# A minibinder against a hemerythrin-like protein from Azospirillum

The starting design is an 87-residue minibinder that lays its second helix along a helical face of its target, the hemerythrin-like domain-containing protein from Azospirillum sp. TSO22-1.

Target sequence: MTTLLRAQDAASRTFDIRVALNDLSSKVSDHLILEDRVLYPKLREHRDERVRAAAAELQDELNGLHTVCDHYFKAWSNVTSIAARFPTFRAETRAVLARLEERMKREDETLGPVLEQ

Starting design: MRRRRRGGRRSSEEERRERRELRRLKNQMIKLQRSMAISIIKLYKKISKDDNDDDDNEEIQKEILRVHKLFKKSITIKIKLFKMLLQ

Structure prediction before any mutation:
Amino acid sequence: MTTLLRAQDAASRTFDIRVALNDLSSKVSDHLILEDRVLYPKLREHRDERVRAAAAELQDELNGLHTVCDHYFKAWSNVTSIAARFPTFRAETRAVLARLEERMKREDETLGPVLEQ
Amino acid sequence: MRRRRRGGRRSSEEERRERRELRRLKNQMIKLQRSMAISIIKLYKKISKDDNDDDDNEEIQKEILRVHKLFKKSITIKIKLFKMLLQ
């Protein structure tokens, strides 16, 4: 009885993780598309040269981030892989999340000073 | 020796604290999604005009930046929720 309940709890947790991962993947993709196709192209038309330079720098860095995220989401698109390799999944997930947090911090530090003028 | 202990050692108070934080984050997400929808609609209307001038472009830039900030807040909250789930 206890073993079956633990297996059902593990399957439910893995399903919840997959749902959350799909949602995160969609939001990250939308965010990167917004930045690459809308935000930075428009800021590169800004009247202030410093804003244009910051936008160009941040846009140039998007290809590397997109590659990392795309590779990660594709690697973990199968719930069976998540369950079978959970310690690896957890470590790679933490790394990608840290990378996203670092990118958002870099955006604020780079754009914030030049937009506040 | 295997460490098979799970978060089941946490007190009932810790569990209630986590549920409150989860509800707070989910409520914050709902508010952000509504604000994002409003800002995206405003942006779409500004971009759809055929005869944009320099003043229109500045307003487009401001609205795009507002949408971008809301997106970053949304991703930050989703990262927090995902970290709680991976725990």

The binder's Asn57 to Leu65 lie near target Leu39, Lys42 and Leu43. Midway along, binder His68 and Lys72 pair with target Glu35, Glu107 and Asp108. At the far end, binder Phe82 sits among nonpolar target residues, including Ile17, Leu24 and Leu97. All structures and binding changes here are computed from modelled interfaces, and none is measured.

## Trial 1: I64Q+H68L

With I64Q+H68L, the binder is predicted to underperform the parent sequence, at this point the starting design. Binder Ile64 rests against target Val38, Leu39 and Lys42, whereas polar Gln64 only grazes Lys42. Leucine at 68 cannot make histidine's hydrogen bonds to target Glu35 and Glu107. Either loss could be responsible.

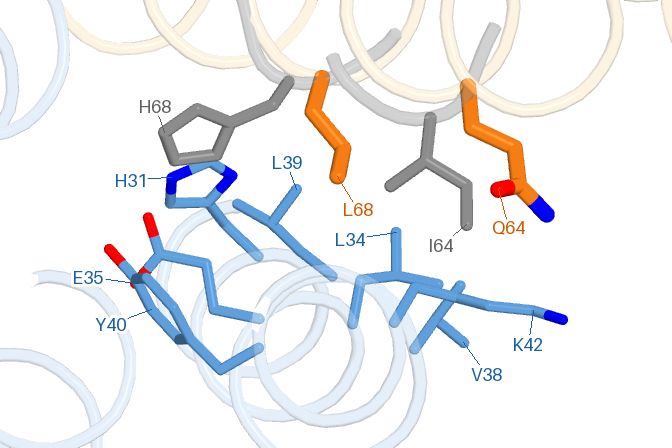
H68L and I64Q near target Glu35, Val38 and Leu39, with old side chains gray, new ones orange and target residues blue. Each close-up shows one of several predicted models, with close polar atoms joined by dashes; a bond that most other predictions lack is treated as absent in the text.

## Trial 2: I60E+H68K

When it comes to I60E+H68K, predicted binding gets far worse. Binder Glu60 loses isoleucine's contact with target Lys42, Lys68 finds no lasting partner, and the binder shifts on the target. Both new charges look complementary to nearby target residues, yet neither forms a salt bridge.

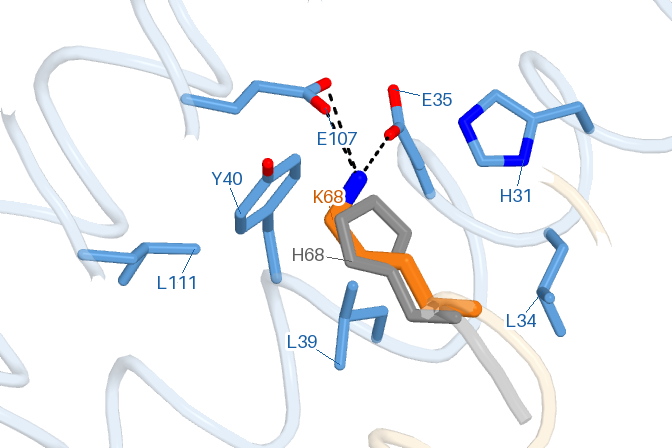
H68K with target His31, Glu35, Leu39 and Glu107.

## Trial 3: R6P+R9E+H68F

Per the model, R6P+R9E+H68F probably leaves affinity about the same. Binder positions 6 and 9 are in a loop with no stable target contact. Phe68 gives up histidine's hydrogen bonds but lies against target His31, Leu34, Glu35 and Leu39, so broader ring contact may compensate.

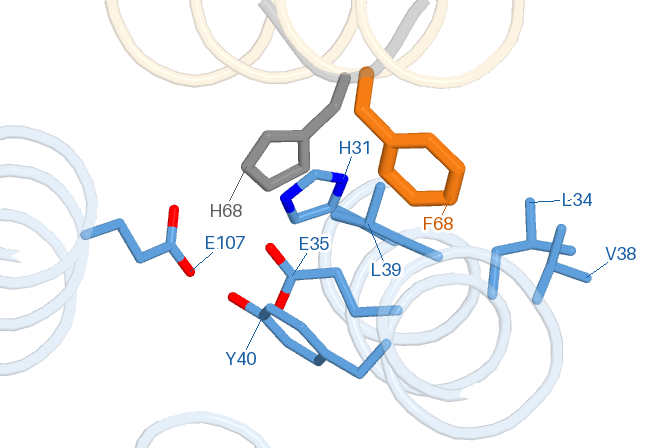
H68F with target His31, Leu34, Glu35 and Leu39.

## Trial 4: E58Q+H68L+F71I

Following E58Q+H68L+F71I, the binder is expected to bind much less tightly. Neutral Gln58 drops the salt bridge to target Arg47, and Leu68 again lacks the hydrogen bonds. Binder Ile71 reaches only target His31, where phenylalanine also covers Asp30 and Leu34. The mutations' separate costs are unknown.

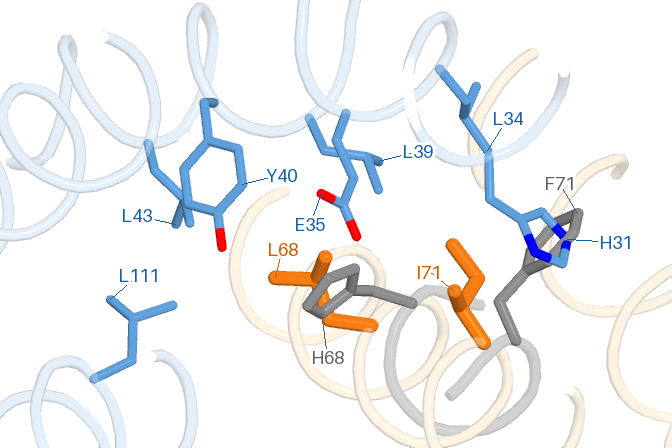
H68L and F71I with target His31, Leu34, Glu35 and Leu39.

## Trial 5: R6D+F82A

In the model, R6D+F82A performs like the parent sequence. Binder position 6 stays off the interface. Ala82 abandons the hydrophobic pocket that phenylalanine fills and merely brushes target Leu97, while binder Ile75 gains contact with target Lys27 and Val28. The contacts do not explain why losing so much packing costs so little.

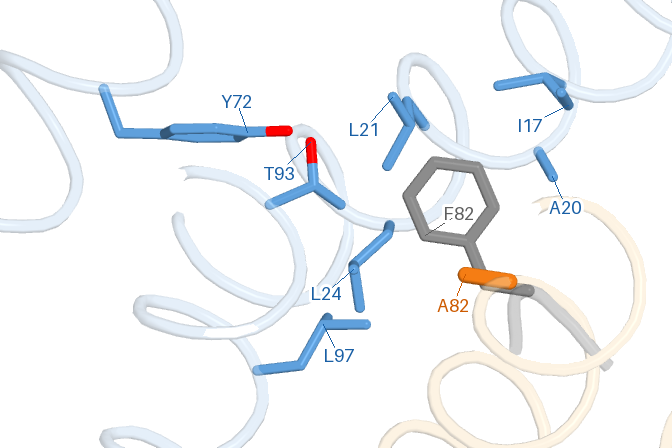
F82A with target Ile17, Ala20, Leu21, Leu24 and Leu97.

## Trial 6: K78G+K83R+L85F

For K78G+K83R+L85F, computed binding stays about where it was. Binder Gly78 forfeits lysine's salt bridge to target Asp23, while Arg83 preserves the one to target Glu101. The larger Phe85 keeps leucine's contacts with target Asp16 and Ile17 and adds Leu4 and Ala20, possibly offsetting the loss.

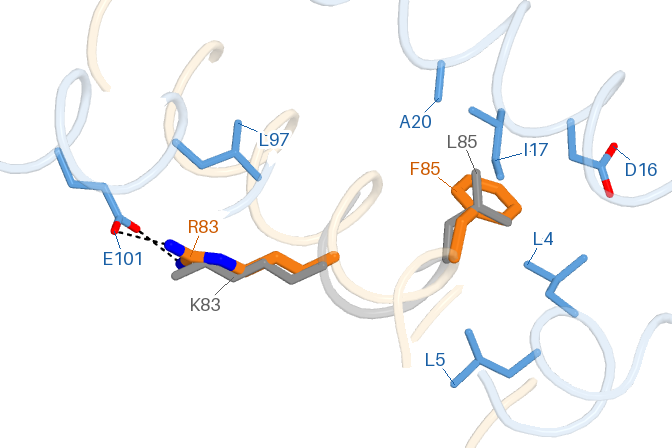
L85F and K83R with target Leu4, Ile17, Ala20 and Glu101.

## Trial 7: R6E+L85R

R6E+L85R probably does not alter modelled affinity. Binder position 6 still has no steady partner. Arg85 trades leucine's contacts with target Asp16 and Ile17 for contact with Ala20 and a backbone hydrogen bond to Arg13. This spot near the helix end appears to accept quite different side chains.

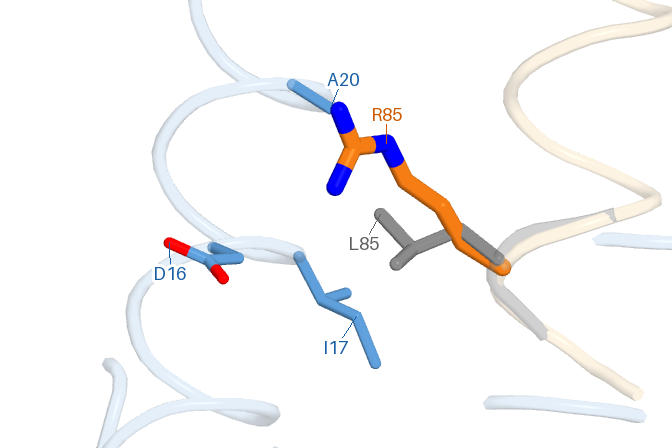
L85R with target Asp16, Ile17 and Ala20.

## Trial 8: I64F+L65A+K78R

After I64F+L65A+K78R, the binder is predicted to bind far less tightly. Bulky Phe64 leaves target Val38 and Lys42 for Tyr40 and Leu43, and Ala65 is too short to keep leucine's hold on target Leu39, Leu43 and Leu115. Binder Arg78 retains the salt bridge to target Asp23 but sits near the like charge of Lys27. Binder His68 also loses its hydrogen bond to target Glu35, so disruption of this hydrophobic patch may spread along the helix.

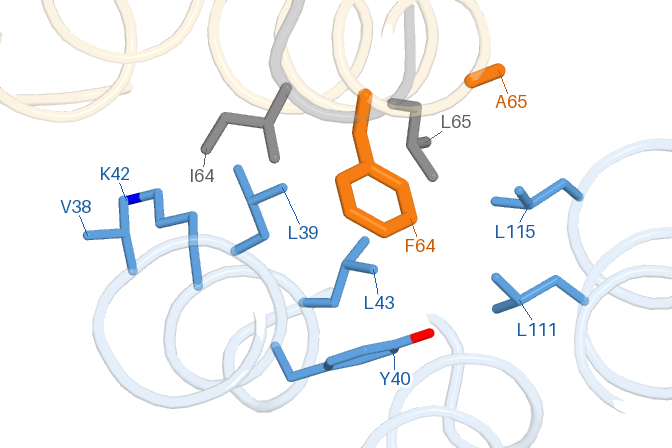
I64F and L65A with target Val38, Leu39, Leu43 and Leu115.

## Trial 9: E58G+I64L+F71L

Carrying E58G+I64L+F71L, the binder is predicted to match the parent sequence. Leu64, a close analogue of isoleucine, stays against target Val38 and Lys42. Gly58 loses the salt bridge to target Arg47, and Leu71 keeps only target Leu34, suggesting that neither that bridge nor the ring at 71 is essential.

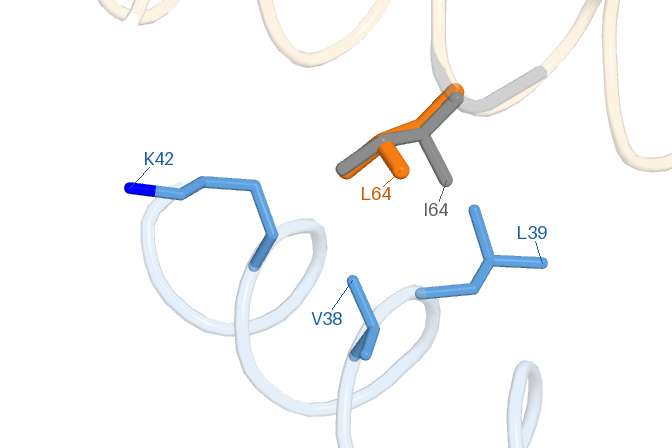
I64L with target Val38, Leu39 and Lys42.

## Trial 10: I64T+I79V+F82E

As for I64T+I79V+F82E, predicted binding falls sharply. The smaller, polar Thr64 retains only target Leu39, while Val79 keeps isoleucine's partners, target Leu97 and Glu101. Binder Glu82 touches only Leu97 of the pocket. Since alanine is tolerated there, any cost at 82 more likely comes from putting a charge beside nonpolar residues than from lost bulk.

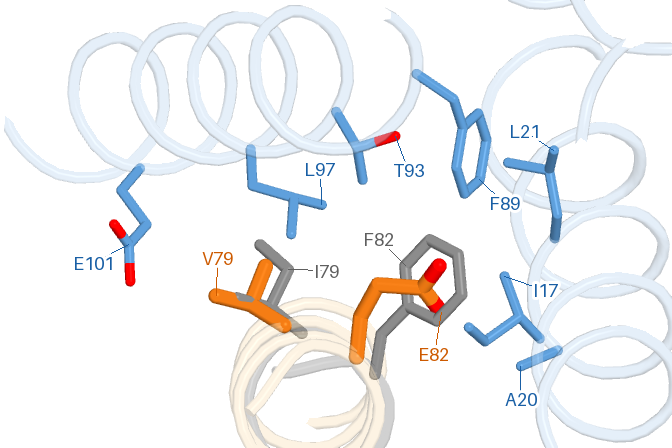
F82E and I79V with target Ile17, Leu21, Leu97 and Glu101.

## Trial 11: Q61F+I79V+K83G

According to the model, Q61F+I79V+K83G probably lowers affinity greatly. Binder Phe61 still meets target Leu43 and His46 but cannot make glutamine's hydrogen bond to the Lys42 backbone, and neighboring binder residues 57, 58 and 60 lose their links. Val79 keeps its partners, while Gly83 gives up target Leu97 and the Glu101 salt bridge. Loosening both ends of the interface may explain the drop.

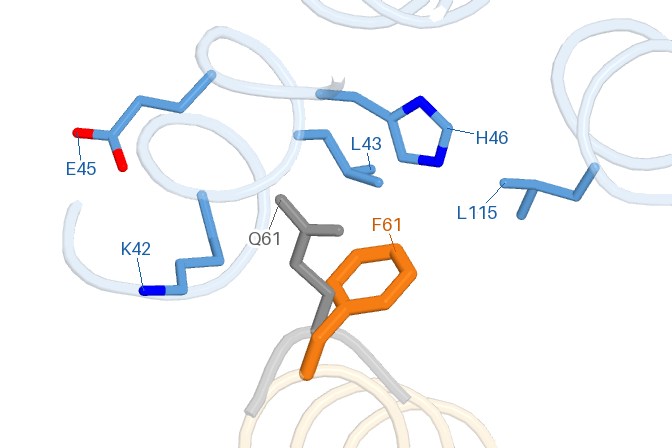
Q61F with target Lys42, Leu43 and His46.

## Trial 12: K78Q+F82M

Following K78Q+F82M, the binder is expected to bind more tightly. Gln78 exchanges the salt bridge to target Asp23 for a hydrogen bond to the Ala20 backbone and contact with Leu24, and it removes a positive charge beside target Lys27. Flexible, nonpolar Met82 covers less of the pocket than phenylalanine, meeting target Ala20 and Leu21. Neither mutation is tested alone, and both are carried forward into the new parent sequence.

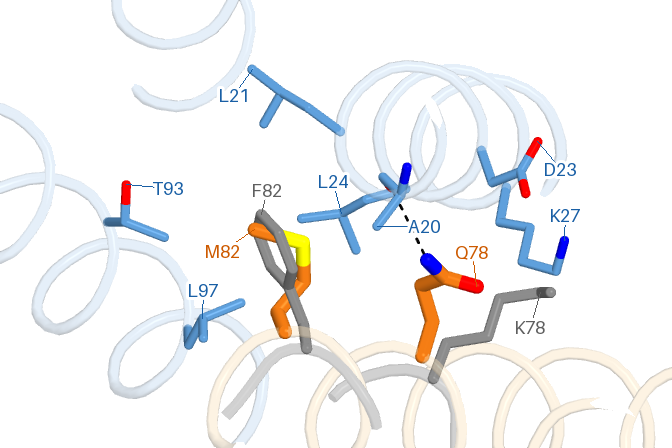
F82M and K78Q with target Ala20, Leu21, Asp23, Leu24 and Lys27.

## Trial 13: E58D+I64L

With E58D+I64L, the modelled binder performs like the parent sequence. Asp58 forms a salt bridge with target Arg47, which the parent's Glu58 hardly reaches, yet no benefit shows. Binder Leu64 keeps isoleucine's contacts with target Val38, Leu39 and Lys42, again looking interchangeable with it.

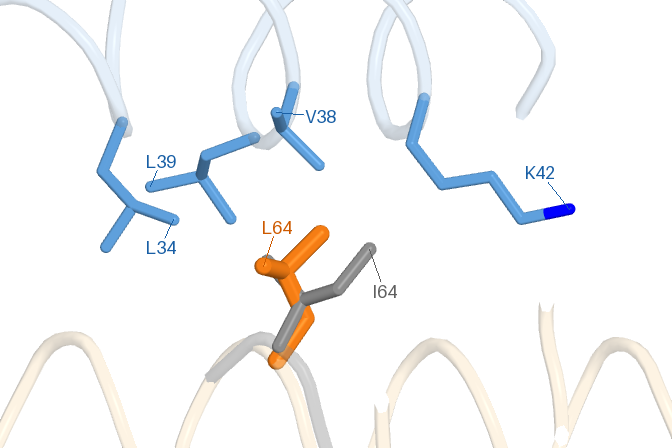
I64L with target Leu34, Val38, Leu39 and Lys42.

## Trial 14: R10P+L65F+L86M

When it comes to R10P+L65F+L86M, predicted binding holds steady. Binder Pro10 removes a positive charge near target Arg13. Phe65 leaves target Leu39 but keeps Leu115 and adds Leu111 and Glu116, so the hydrophobic contact moves without disappearing. Binder Met86 reproduces leucine's contacts with target Phe89, Arg90 and Thr93.

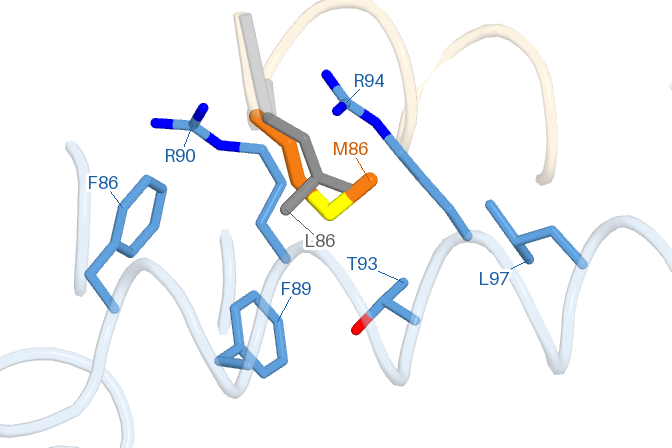
L86M with target Phe89, Arg90 and Thr93.

## Trial 15: K72R+L85F+L86V

Per the model, K72R+L85F+L86V probably makes little difference to affinity. Binder Arg72 keeps lysine's salt bridges to target Glu107 and Asp108 and adds a hydrogen bond to the Met104 backbone, though binder His68 loses its bond to Glu107. Phe85 adds target Ala20, and Val86 keeps leucine's partners. These swaps largely preserve the existing chemistry.

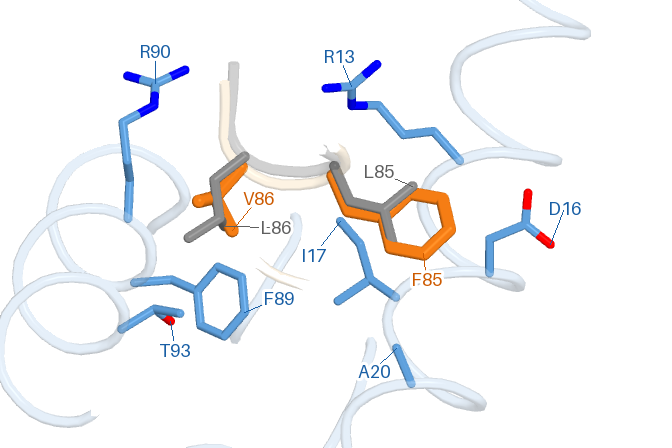
L86V and L85F with target Ile17, Ala20, Phe89 and Arg90.

## Trial 16: F71T+S74A+Q87L

After F71T+S74A+Q87L, the binder is predicted to bind more tightly. Thr71 gives up phenylalanine's spread over target Asp30 and Leu34 but hydrogen bonds to His31, and binder Val67 picks up Leu34. Helix-favoring Ala74 settles against target Lys27, which serine only skims. Binder Leu87 swaps a backbone hydrogen bond to target Arg13 for one to Arg90 and lies along Arg90 and Arg94.

These gains apparently outweigh the lost hydrogen bonds from binder Gln61 to target Lys42 and binder His68 to target Glu107. No one mutation can take the credit, and all three are carried forward.

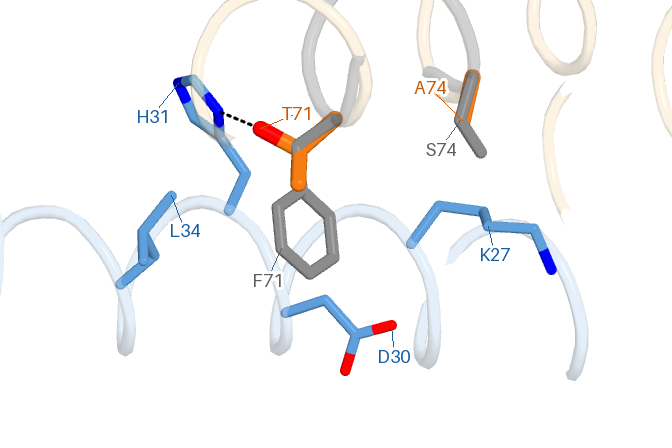
F71T and S74A with target Lys27, Asp30, His31 and Leu34.

## The final design

The best design overall is the starting design with F71T+S74A+K78Q+F82M+Q87L. It is predicted to bind better than the start, and its interface is modelled with confidence.

Final sequence: MRRRRRGGRRSSEEERRERRELRRLKNQMIKLQRSMAISIIKLYKKISKDDNDDDDNEEIQKEILRVHKLTKKAITIQIKLMKMLLL

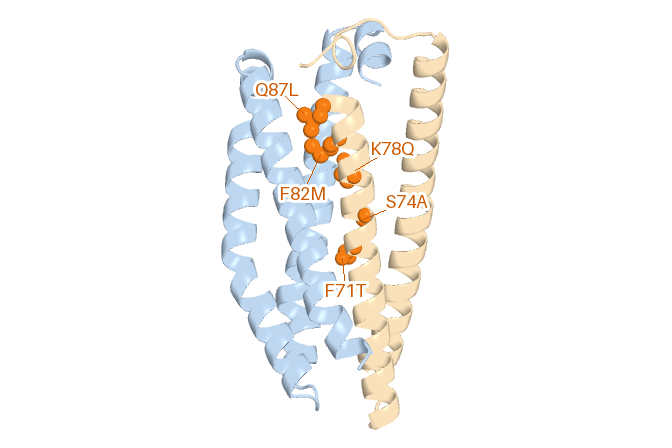
The final complex, with the target pale blue, the binder pale orange and side chains that differ from the start as orange spheres.

## What the target wants from a binder

The predictions favor a long helix with a hydrophobic anchor against target Val38, Leu39 and Leu115: isoleucine or leucine at binder position 64, and leucine or phenylalanine at 65. In the middle, they favor a ring at 68, either histidine bonding to target Glu35 or phenylalanine, and lysine or arginine at 72 facing target Glu107 and Asp108.

Further along, the favored design uses neutral hydrogen-bonding side chains, Thr71 toward target His31 and Gln78 toward the Ala20 backbone, alongside nonpolar Ala74, Met82 and Leu87. It retains Ile75 and Ile79 against target Met104 and Leu97, and a positive residue at 83 for target Glu101. Binder position 82 needs no aromatic ring, and 58, 85, 86 and the tested loop positions accept several side chains.

The predictions argue against polar or aromatic residues at 64, alanine at 65, leucine or lysine at 68 and glutamate at 82. Glu60, Phe61, Ile71, Arg78, Val79 and Gly83 in the binder also appear only in designs that fare worse. Every trial combines mutations, so each of these preferences remains an inference.